# Side-chain replacements in a nanobody against a sulfhydryl oxidase

The target is a sulfhydryl oxidase from Klosneuvirinae.

Target sequence: MRPEVWGPHAWIFLHSITMNYPDKPSNQDKKEMKDFFSSLKYVLPCDKCSKNLQKHMIKYPLTDNVLSSRDSLIRWLIDIHNEVNRDNNKPIYSYSTAKNKLENLYK

Starting nanobody, numbered sequentially along the chain: QVQLVESGGGSVQAGGSLRLSCAASGKLDFFDVLGWFRQAPGKEREGVAALLPFFGGTYYADSVKGRFTVSLDNAKNTVYLQMNSLKPEDTALYYCAAGDNTGLKFLDANGYYYWGQGTQVTVSA

Modelled complex:
């Protein structure tokens, strides 16, 4: 299925999920978030997109440190998003700039 | 302060194509949203197309969906509007704009704070 149809909406949705993650997550919060992103990389409606997400998650693994706070999870997804944008000759951003763009969506 | 300059306007017969360009004095990917607006004589300015540089999303007015394509060439720091299957009702002054869009209304002028002076598009029957 064409990524240009669903991809931008999926990014807004996924980043919103990370922005809602607890700052002090419980063990159950960590497990649920890990299970979510671990499954996501196999179910994207584009085989190439799924394989690319798997590749980028090897470079930027979803570790216990990443899952330890909201800020670290937001940073992780921005790193993943920047790698996808790099592959597609789209703009990439520092953490602070990307986070500001995310916050502007909800102002 | 960013200056936006549109080019590529002109006259074309119905069914024809034009490609508008918008060059900028500062980095366009700084902005949350880049847009094209148009204003026909005696009408209110309306949003035509928008692009979100980070998210990659594009948004179109219903009247142009499937005929117009907005794109960003980040290397050239230029945003484009490819206009195909042009109709006389597409005749207008076309503006490039950049801003921070709050509330996810990407075709609403209120989110845009830098504007070009416009380029005329005229479509003959």
């Amino acid at each position: 299925m064409r990524p240009e149809v669903w991809g931008p909406h999926a990014w807004i949705f996924l980043h919103s999920i990370t922005m809602n993650y607890p700052d002090k997550p419980s063990n159950q919060d960590k497990k649920e978030m890990k299970d979510f992103f671990s499954s996501l990389k196999y179910v994207l409606p584009c085989d190439k997109c799924s394989k690319n997400l798997q590749k980028h998650m090897i470079k930027y693994p979803l570790t216990d440190n990443v899952l330890s706070s909201r800020d670290s999870l937001i940073r992780w997804l921005i790193d993943i998003h920047n790698e996808v944008n790099r592959d597609n000759n789209k703009p990439i951003y520092s953490y602070s700039t990307a986070k500001n763009k995310l916050e502007n969506l909800y102002k | 302060q960013v200056q936006l300059v549109e080019s590529g306007g002109g006259s074309v017969q119905a069914g024809g194509s034009l490609r508008l360009s918008c060059a900028a004095s500062g980095k366009l990917d700084f902005f949350d949203v880049l847009g094209w607006f148009r204003q026909a004589p005696g009408k209110e300015r309306e949003g035509v197309a928008a692009l979100l540089p980070f998210f990659g999303g594009t948004y179109y007015a219903d009247s142009v969906k499937g005929r117009f394509t907005v794109s960003l060439d980040n290397a050239k720091n230029t945003v484009y509007l490819q206009m195909n299957s042009l109709k006389p009702e597409d005749t207008a002054l076309y503006y490039c704009a950049a801003g921070d869009n709050t509330g996810l209304k990407f075709l609403d002028a209120n989110g845009y704070y830098y504007w070009g002076q416009g380029t005329q598009v005229t479509v003959s029957a």

All structures and binding effects here are computed estimates, and none has been tested by experiment.

## Phe30 to Leu

Problem: In the binder's CDR1, Phe30 has a backbone hydrogen bond with target Lys101. How does changing Phe30 to Leu alter the interaction?

Solution: The predicted interaction is essentially unaltered, so the starting design remains the incumbent, the best so far. Leucine keeps the bond, which presumably has no need of an aromatic ring.

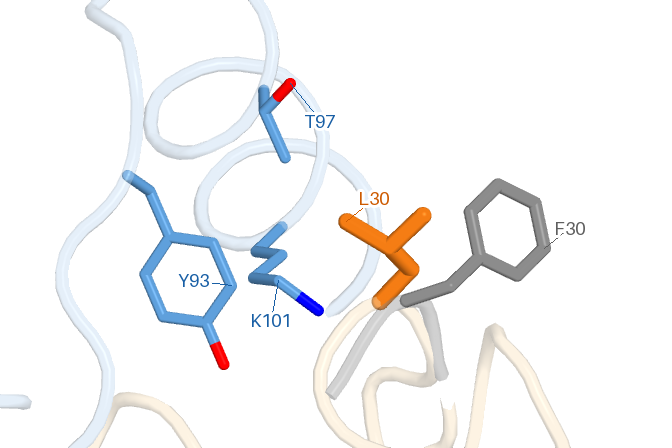
Phe30 to Leu, with the old side chain gray, the new one orange, and target Tyr93, Thr97 and Lys101 blue. Each close-up shows one of several predicted models, with close polar atoms joined by dashes; some don't hold up in repeat predictions, and the text doesn't count them.

## Asp100 to Lys

Problem: Binder Asp100, in CDR3, only grazes target Asn104. What does changing Asp100 to Lys do to binding?

Solution: It enhances predicted binding, and this candidate becomes the incumbent. Lysine's contact with Asn104 is just as faint. The charge reversal may act over a longer range, but direct contacts do not explain the gain.

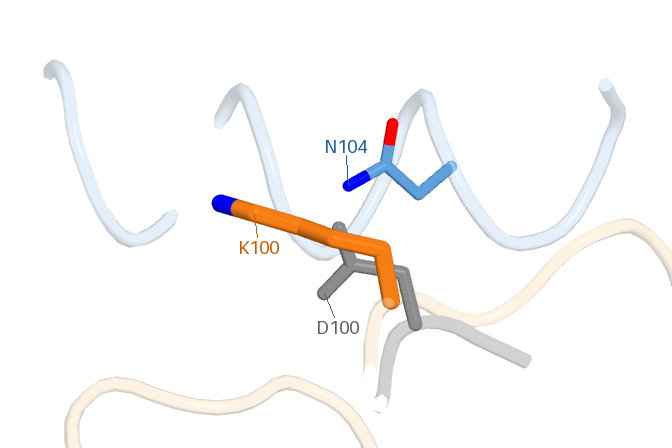
Asp100 to Lys beside target Asn104.

## Gly57 to Met

Problem: Binder Gly57, in CDR2, lies just within reach of target Pro8. How does Gly57 to Met rate as a modification?

Solution: Beneficial, by prediction, and the replacement is carried forward. Methionine lies against target Pro8, His9 and Ile12, probably covering a partly nonpolar helical surface that glycine leaves open. This seems to outweigh the contacts lost between binder Asp29 and target Pro91, and between binder Phe54 and target Lys101.

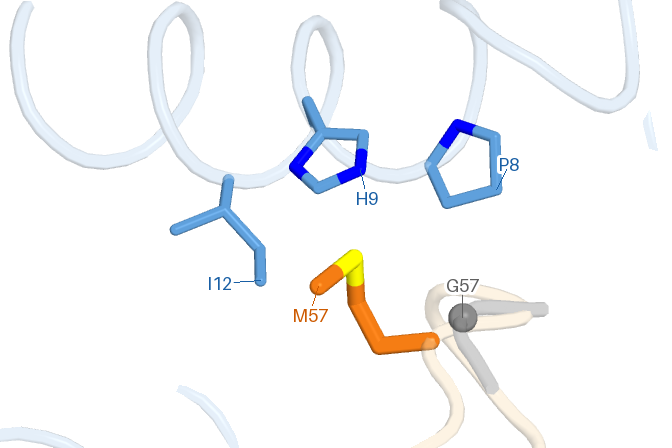
Gly57 to Met with target Pro8, His9 and Ile12.

## Asp32 to Asn

Problem: Binder Asp32, in CDR1, rests against target Lys101 and Asn104, forming a salt bridge with the first and a hydrogen bond with the second. How does Asp32 to Asn alter the interaction?

Solution: The modelled interaction is greatly diminished, and the incumbent stays. Asparagine still meets Lys101 and hydrogen-bonds to it, but loses the salt bridge and the bond to Asn104. Since the two side chains are similar in size, the missing charge is the likely cause.

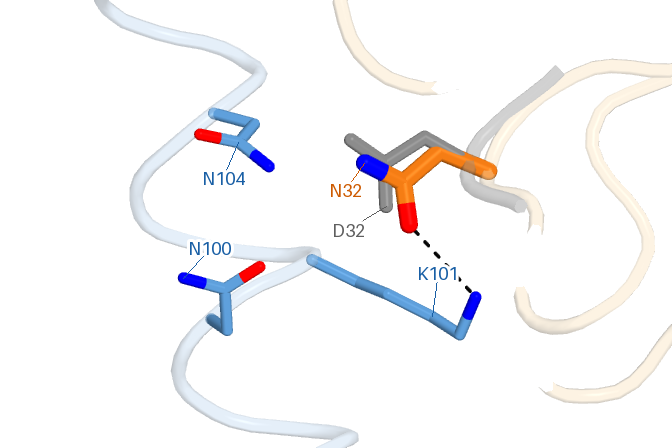
Asp32 to Asn with target Asn100, Lys101 and Asn104.

## Phe30 to Leu alongside Met57 and Lys100

Problem: Binder Phe30 now only brushes target Lys101. What does Phe30 to Leu do to binding in this setting?

Solution: It impairs predicted binding and is dropped. Leu30 forms a backbone hydrogen bond with Lys101, and binder Asp29 regains target Pro91. Binder Phe54 gains contact with target His15 and Lys101 but loses its backbone hydrogen bond with target Asn85, which may cost more than the additions repay.

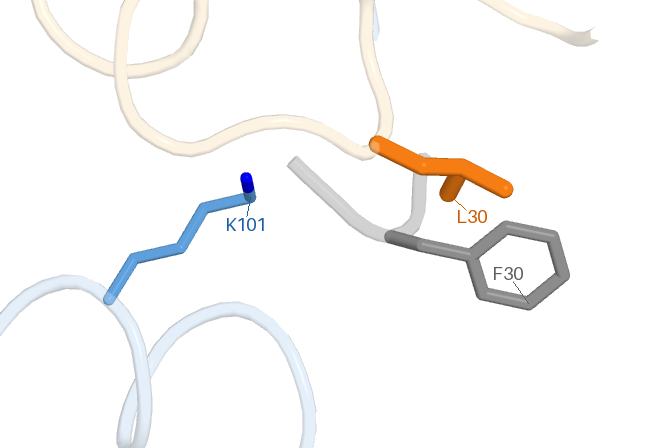
Phe30 to Leu beside target Lys101.

## Phe54 to Ser

Problem: Binder Phe54, in CDR2, nestles against target His81, Tyr93 and Ala98, with backbone hydrogen bonds to target His81 and Asn85. How does Phe54 to Ser rate?

Solution: Very harmful, by prediction, so the incumbent stands. The candidate cannot be placed reliably on the target, leaving its contacts unknown. A small polar side chain probably cannot fill the space that the ring occupies.

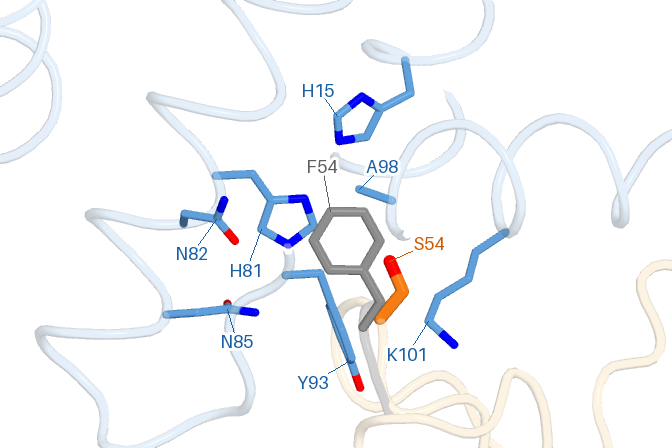
Phe54 to Ser, laid onto the earlier design's pose, with target residues including His81, Asn85, Tyr93 and Ala98.

## Gly56 to Thr

Problem: Binder Gly56, in CDR2, makes glancing contact with target Pro8. How does Gly56 to Thr alter the interaction?

Solution: The computed interaction is diminished, and glycine stays. Threonine meets target Lys90 and hydrogen-bonds to it, while binder Phe54 gains target Lys101 and Leu102. However, binder Asp29 loses its contact with target Tyr93 and its backbone bond with Lys101, and binder Asn74 leaves target Pro91. A branched residue may reshape the loop and shift how the binder sits.

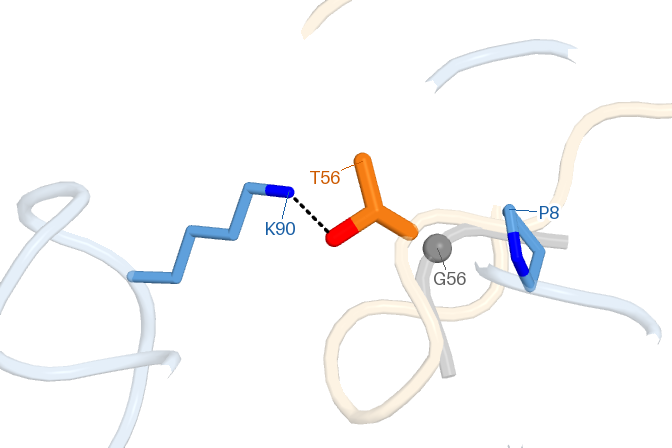
Gly56 to Thr with target Pro8 and Lys90.

## Asp32 to Thr

Problem: Binder Asp32 holds target Lys101 by a salt bridge and target Asn104 by a hydrogen bond. What does Asp32 to Thr do to binding?

Solution: It severely impairs predicted binding and is not kept. Threonine scarcely reaches either partner. As with asparagine, a neutral polar group appears to be a poor substitute for the carboxylate.

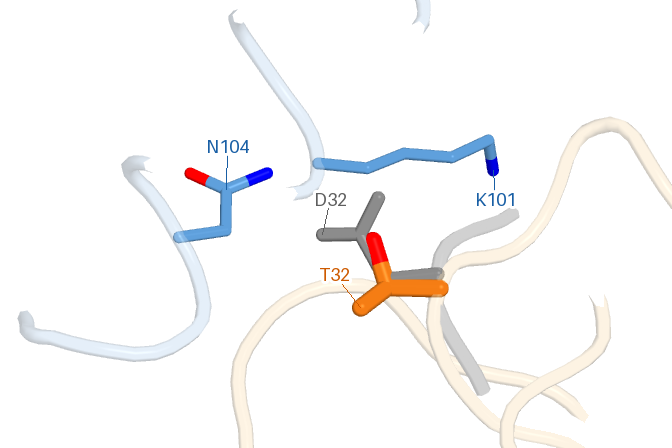
Asp32 to Thr with target Lys101 and Asn104.

## Asp29 to Thr

Problem: Binder Asp29, in CDR1, leans on target Tyr93 and has a backbone hydrogen bond with target Lys101. How does Asp29 to Thr rate?

Solution: Harmful, according to the prediction, and the incumbent is retained. Threonine instead touches target Pro91 and has a backbone bond with Tyr93. Binder Phe54 picks up target Lys101 and Leu102 but loses its bond to target Asn85. That loss also accompanies the unfavorable Leu30 candidate, suggesting that the bond matters.

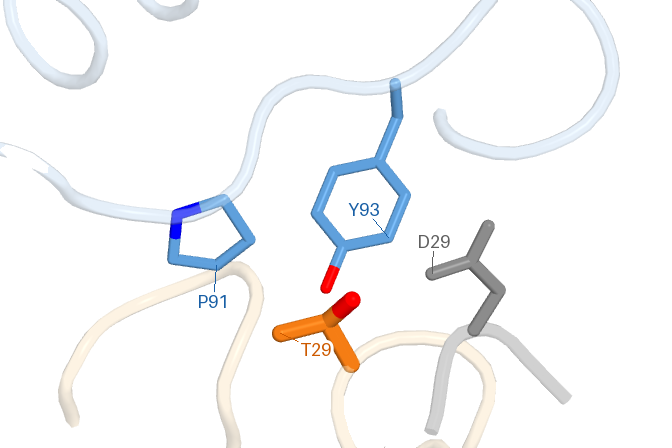
Asp29 to Thr, with the old binder laid onto the new pose, near target Pro91 and Tyr93.

## Phe54 to Ala

Problem: Binder Phe54 sits among target His81, Tyr93 and Ala98, with backbone bonds to target His81 and Asn85. How does Phe54 to Ala alter the interaction?

Solution: The predicted interaction is sharply diminished, so phenylalanine stays. No trustworthy bound arrangement emerges. Nonpolar alanine fares badly just as polar serine does, which points to the loss of the large ring as the shared cause.

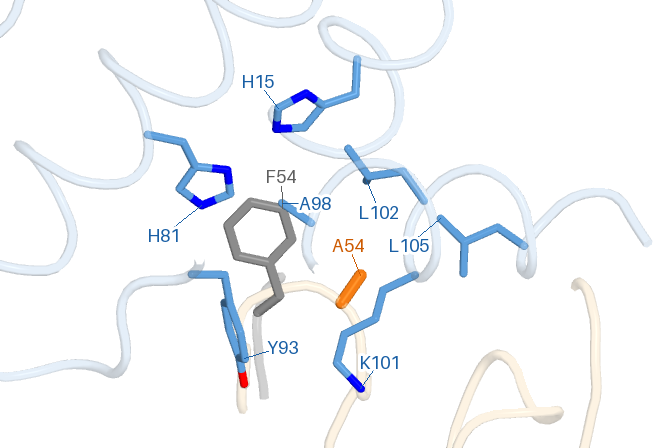
Phe54 to Ala amid target residues including His81, Tyr93, Ala98 and Leu102.

## Phe55 to His

Problem: Binder Phe55, in CDR2, presses against target Ile12, Leu102 and Leu105. What does Phe55 to His do to binding?

Solution: It is expected to impair binding greatly and is discarded. The candidate's position on the target is too uncertain to assign contacts. Histidine keeps a ring, but a smaller, more polar one that probably suits this hydrophobic patch poorly.

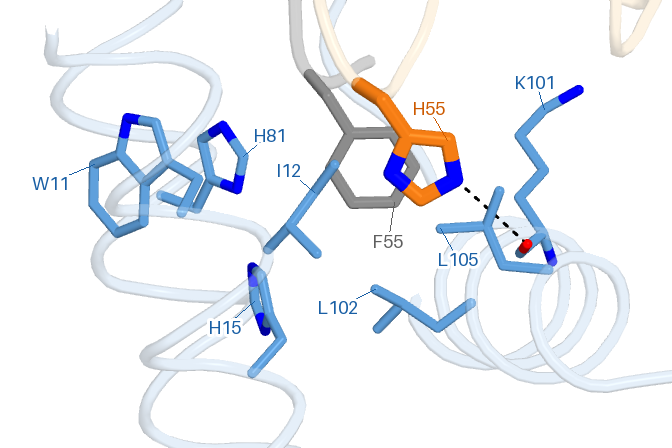
Phe55 to His amid target residues including Trp11, Ile12, Leu102 and Leu105.

## Pro53 to Ala

Problem: Binder Pro53, in CDR2, lightly skims target Pro91 and Tyr93. How does Pro53 to Ala rate?

Solution: Neutral, by prediction, and the incumbent is unchanged. Alanine settles against Pro91, so a small nonpolar side chain seems able to stand in for the proline ring.

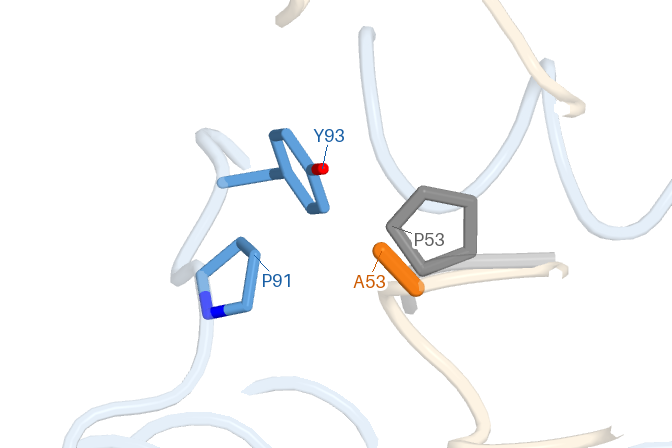
Pro53 to Ala with target Pro91 and Tyr93.

## Thr102 to Tyr

Problem: Binder Thr102, in CDR3, has marginal contact with target Asn104 and Lys107. How does Thr102 to Tyr alter the interaction?

Solution: It leaves the modelled interaction about the same and is not adopted. Tyrosine makes fuller contact with both residues, but covering polar side chains at the end of the target chain may bring little reward.

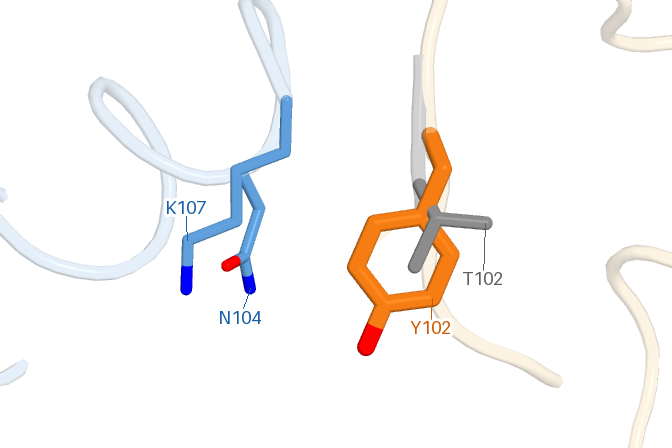
Thr102 to Tyr with target Asn104 and Lys107.

## Phe31 to Ile

Problem: Binder Phe31, in CDR1, has a backbone hydrogen bond with target Lys101. What does Phe31 to Ile do to binding?

Solution: It enhances computed binding, making this candidate the incumbent. Isoleucine keeps the bond, and the binder's framework residue Asn74 gains contact with target Asn89. The smaller side chain may let the binder settle differently, though its own contacts do not explain the improvement.

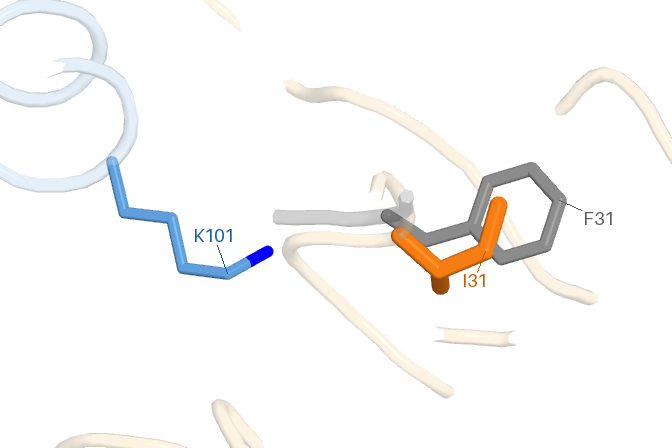
Phe31 to Ile beside target Lys101.

## Asp32 to Asn alongside Ile31

Problem: In the new incumbent, binder Asp32 retains its salt bridge with target Lys101 and its hydrogen bond with target Asn104. How does Asp32 to Asn rate here?

Solution: Harmful to predicted binding, so aspartate stays. Asparagine has only a hydrogen bond to Lys101. Binder Pro53 also loses target Pro91, and binder Asn74 loses target Asn89. The penalty is milder than before, but again suggests a need for negative charge.

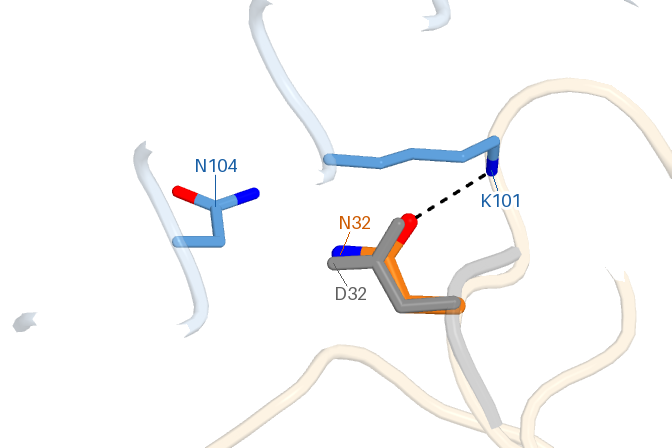
Asp32 to Asn with target Lys101 and Asn104.

## Pro53 to Gly

Problem: Binder Pro53 now rests against target Pro91. How does Pro53 to Gly alter the interaction?

Solution: The predicted interaction is diminished, and proline is kept. Glycine hardly reaches Pro91, although binder Phe55 gains target Lys101 and binder Ala75 gains a backbone hydrogen bond with target Asn89. Given alanine's earlier neutral result, glycine may offer too little surface or make the loop too flexible.

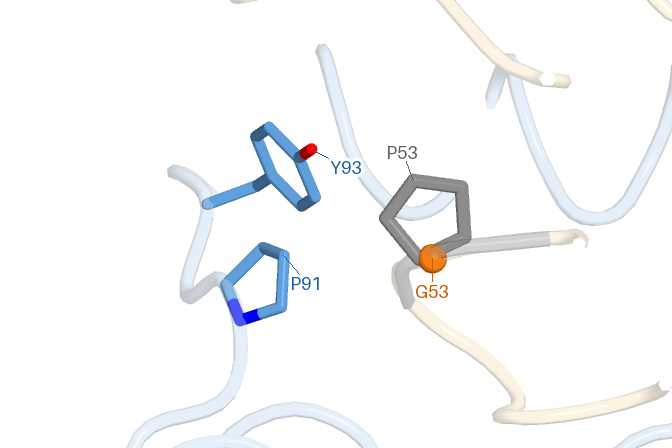
Pro53 to Gly with target Pro91 and Tyr93.

## Phe30 to Leu alongside Ile31

Problem: Binder Phe30 now has only faint contact with target Thr97 and Lys101. What does Phe30 to Leu do to binding here?

Solution: It leaves predicted binding about unchanged, and the incumbent stays. Leucine just grazes Lys101. The same replacement is neutral in two settings and harmful in another, so its effect probably depends on how the surrounding loops sit.

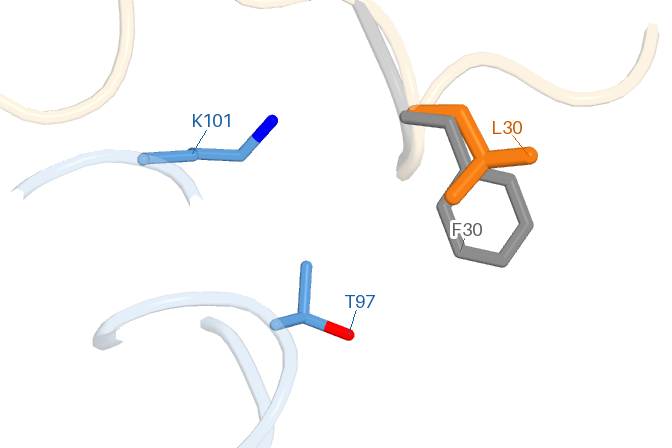
Phe30 to Leu with target Thr97 and Lys101.

## Phe30 to Tyr

Problem: Binder Phe30 remains at the fringe of target Thr97 and Lys101. How does Phe30 to Tyr rate?

Solution: Neutral, as modelled, and it is not carried forward. Tyrosine only brushes Lys101, and its added hydroxyl apparently finds no partner on the target.

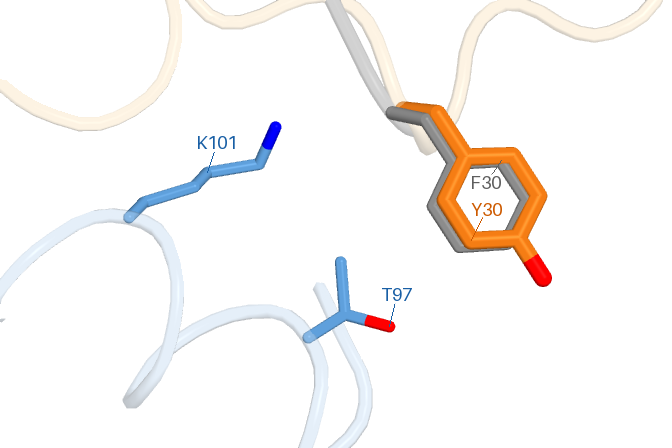
Phe30 to Tyr with target Thr97 and Lys101.

## Phe31 to Ile, Gly57 to Met and Asp100 to Lys together

The best design overall carries these three replacements. It is predicted to bind far better than the starting nanobody, and its interface is modelled with confidence.

Final sequence: QVQLVESGGGSVQAGGSLRLSCAASGKLDFIDVLGWFRQAPGKEREGVAALLPFFGMTYYADSVKGRFTVSLDNAKNTVYLQMNSLKPEDTALYYCAAGKNTGLKFLDANGYYYWGQGTQVTVSA

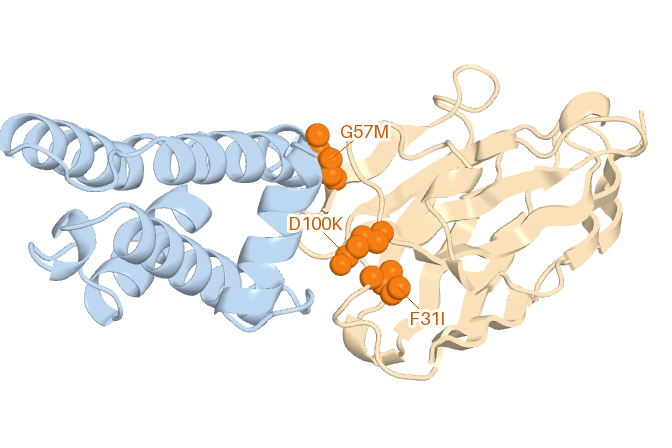
The whole final complex, with the target pale blue, the binder pale orange and the side chains that differ from the start as orange spheres.

## What this target wants from a binder

The predictions favor a hydrophobic CDR2. Binder Phe54 supplies a large ring against target His81, Tyr93 and Ala98, along with backbone bonds to target His81 and Asn85. Binder Phe55 covers target Ile12, Leu102 and Leu105, and the long side chain of binder Met57 extends the contact over target Pro8, His9 and Ile12.

In CDR1, they favor the negative charge of binder Asp32, which engages target Lys101 and Asn104, while binder Asp29 and Ile31 add backbone bonds to the same lysine. Binder Ile31 and Lys100 are preferred to the starting residues for less evident reasons. Binder Pro53, Leu72 and Asn74 meet the target loop from Asn89 to Pro91, and binder Gly103 bonds to the backbone of target Asn104 and Lys107.

The predictions argue against shrinking binder Phe54, making Phe55 more polar, neutralizing Asp32, or placing glycine at binder position 53 or threonine at 29 or 56. The replacements tried at binder positions 30 and 102 bring no predicted gain, even where they add contact.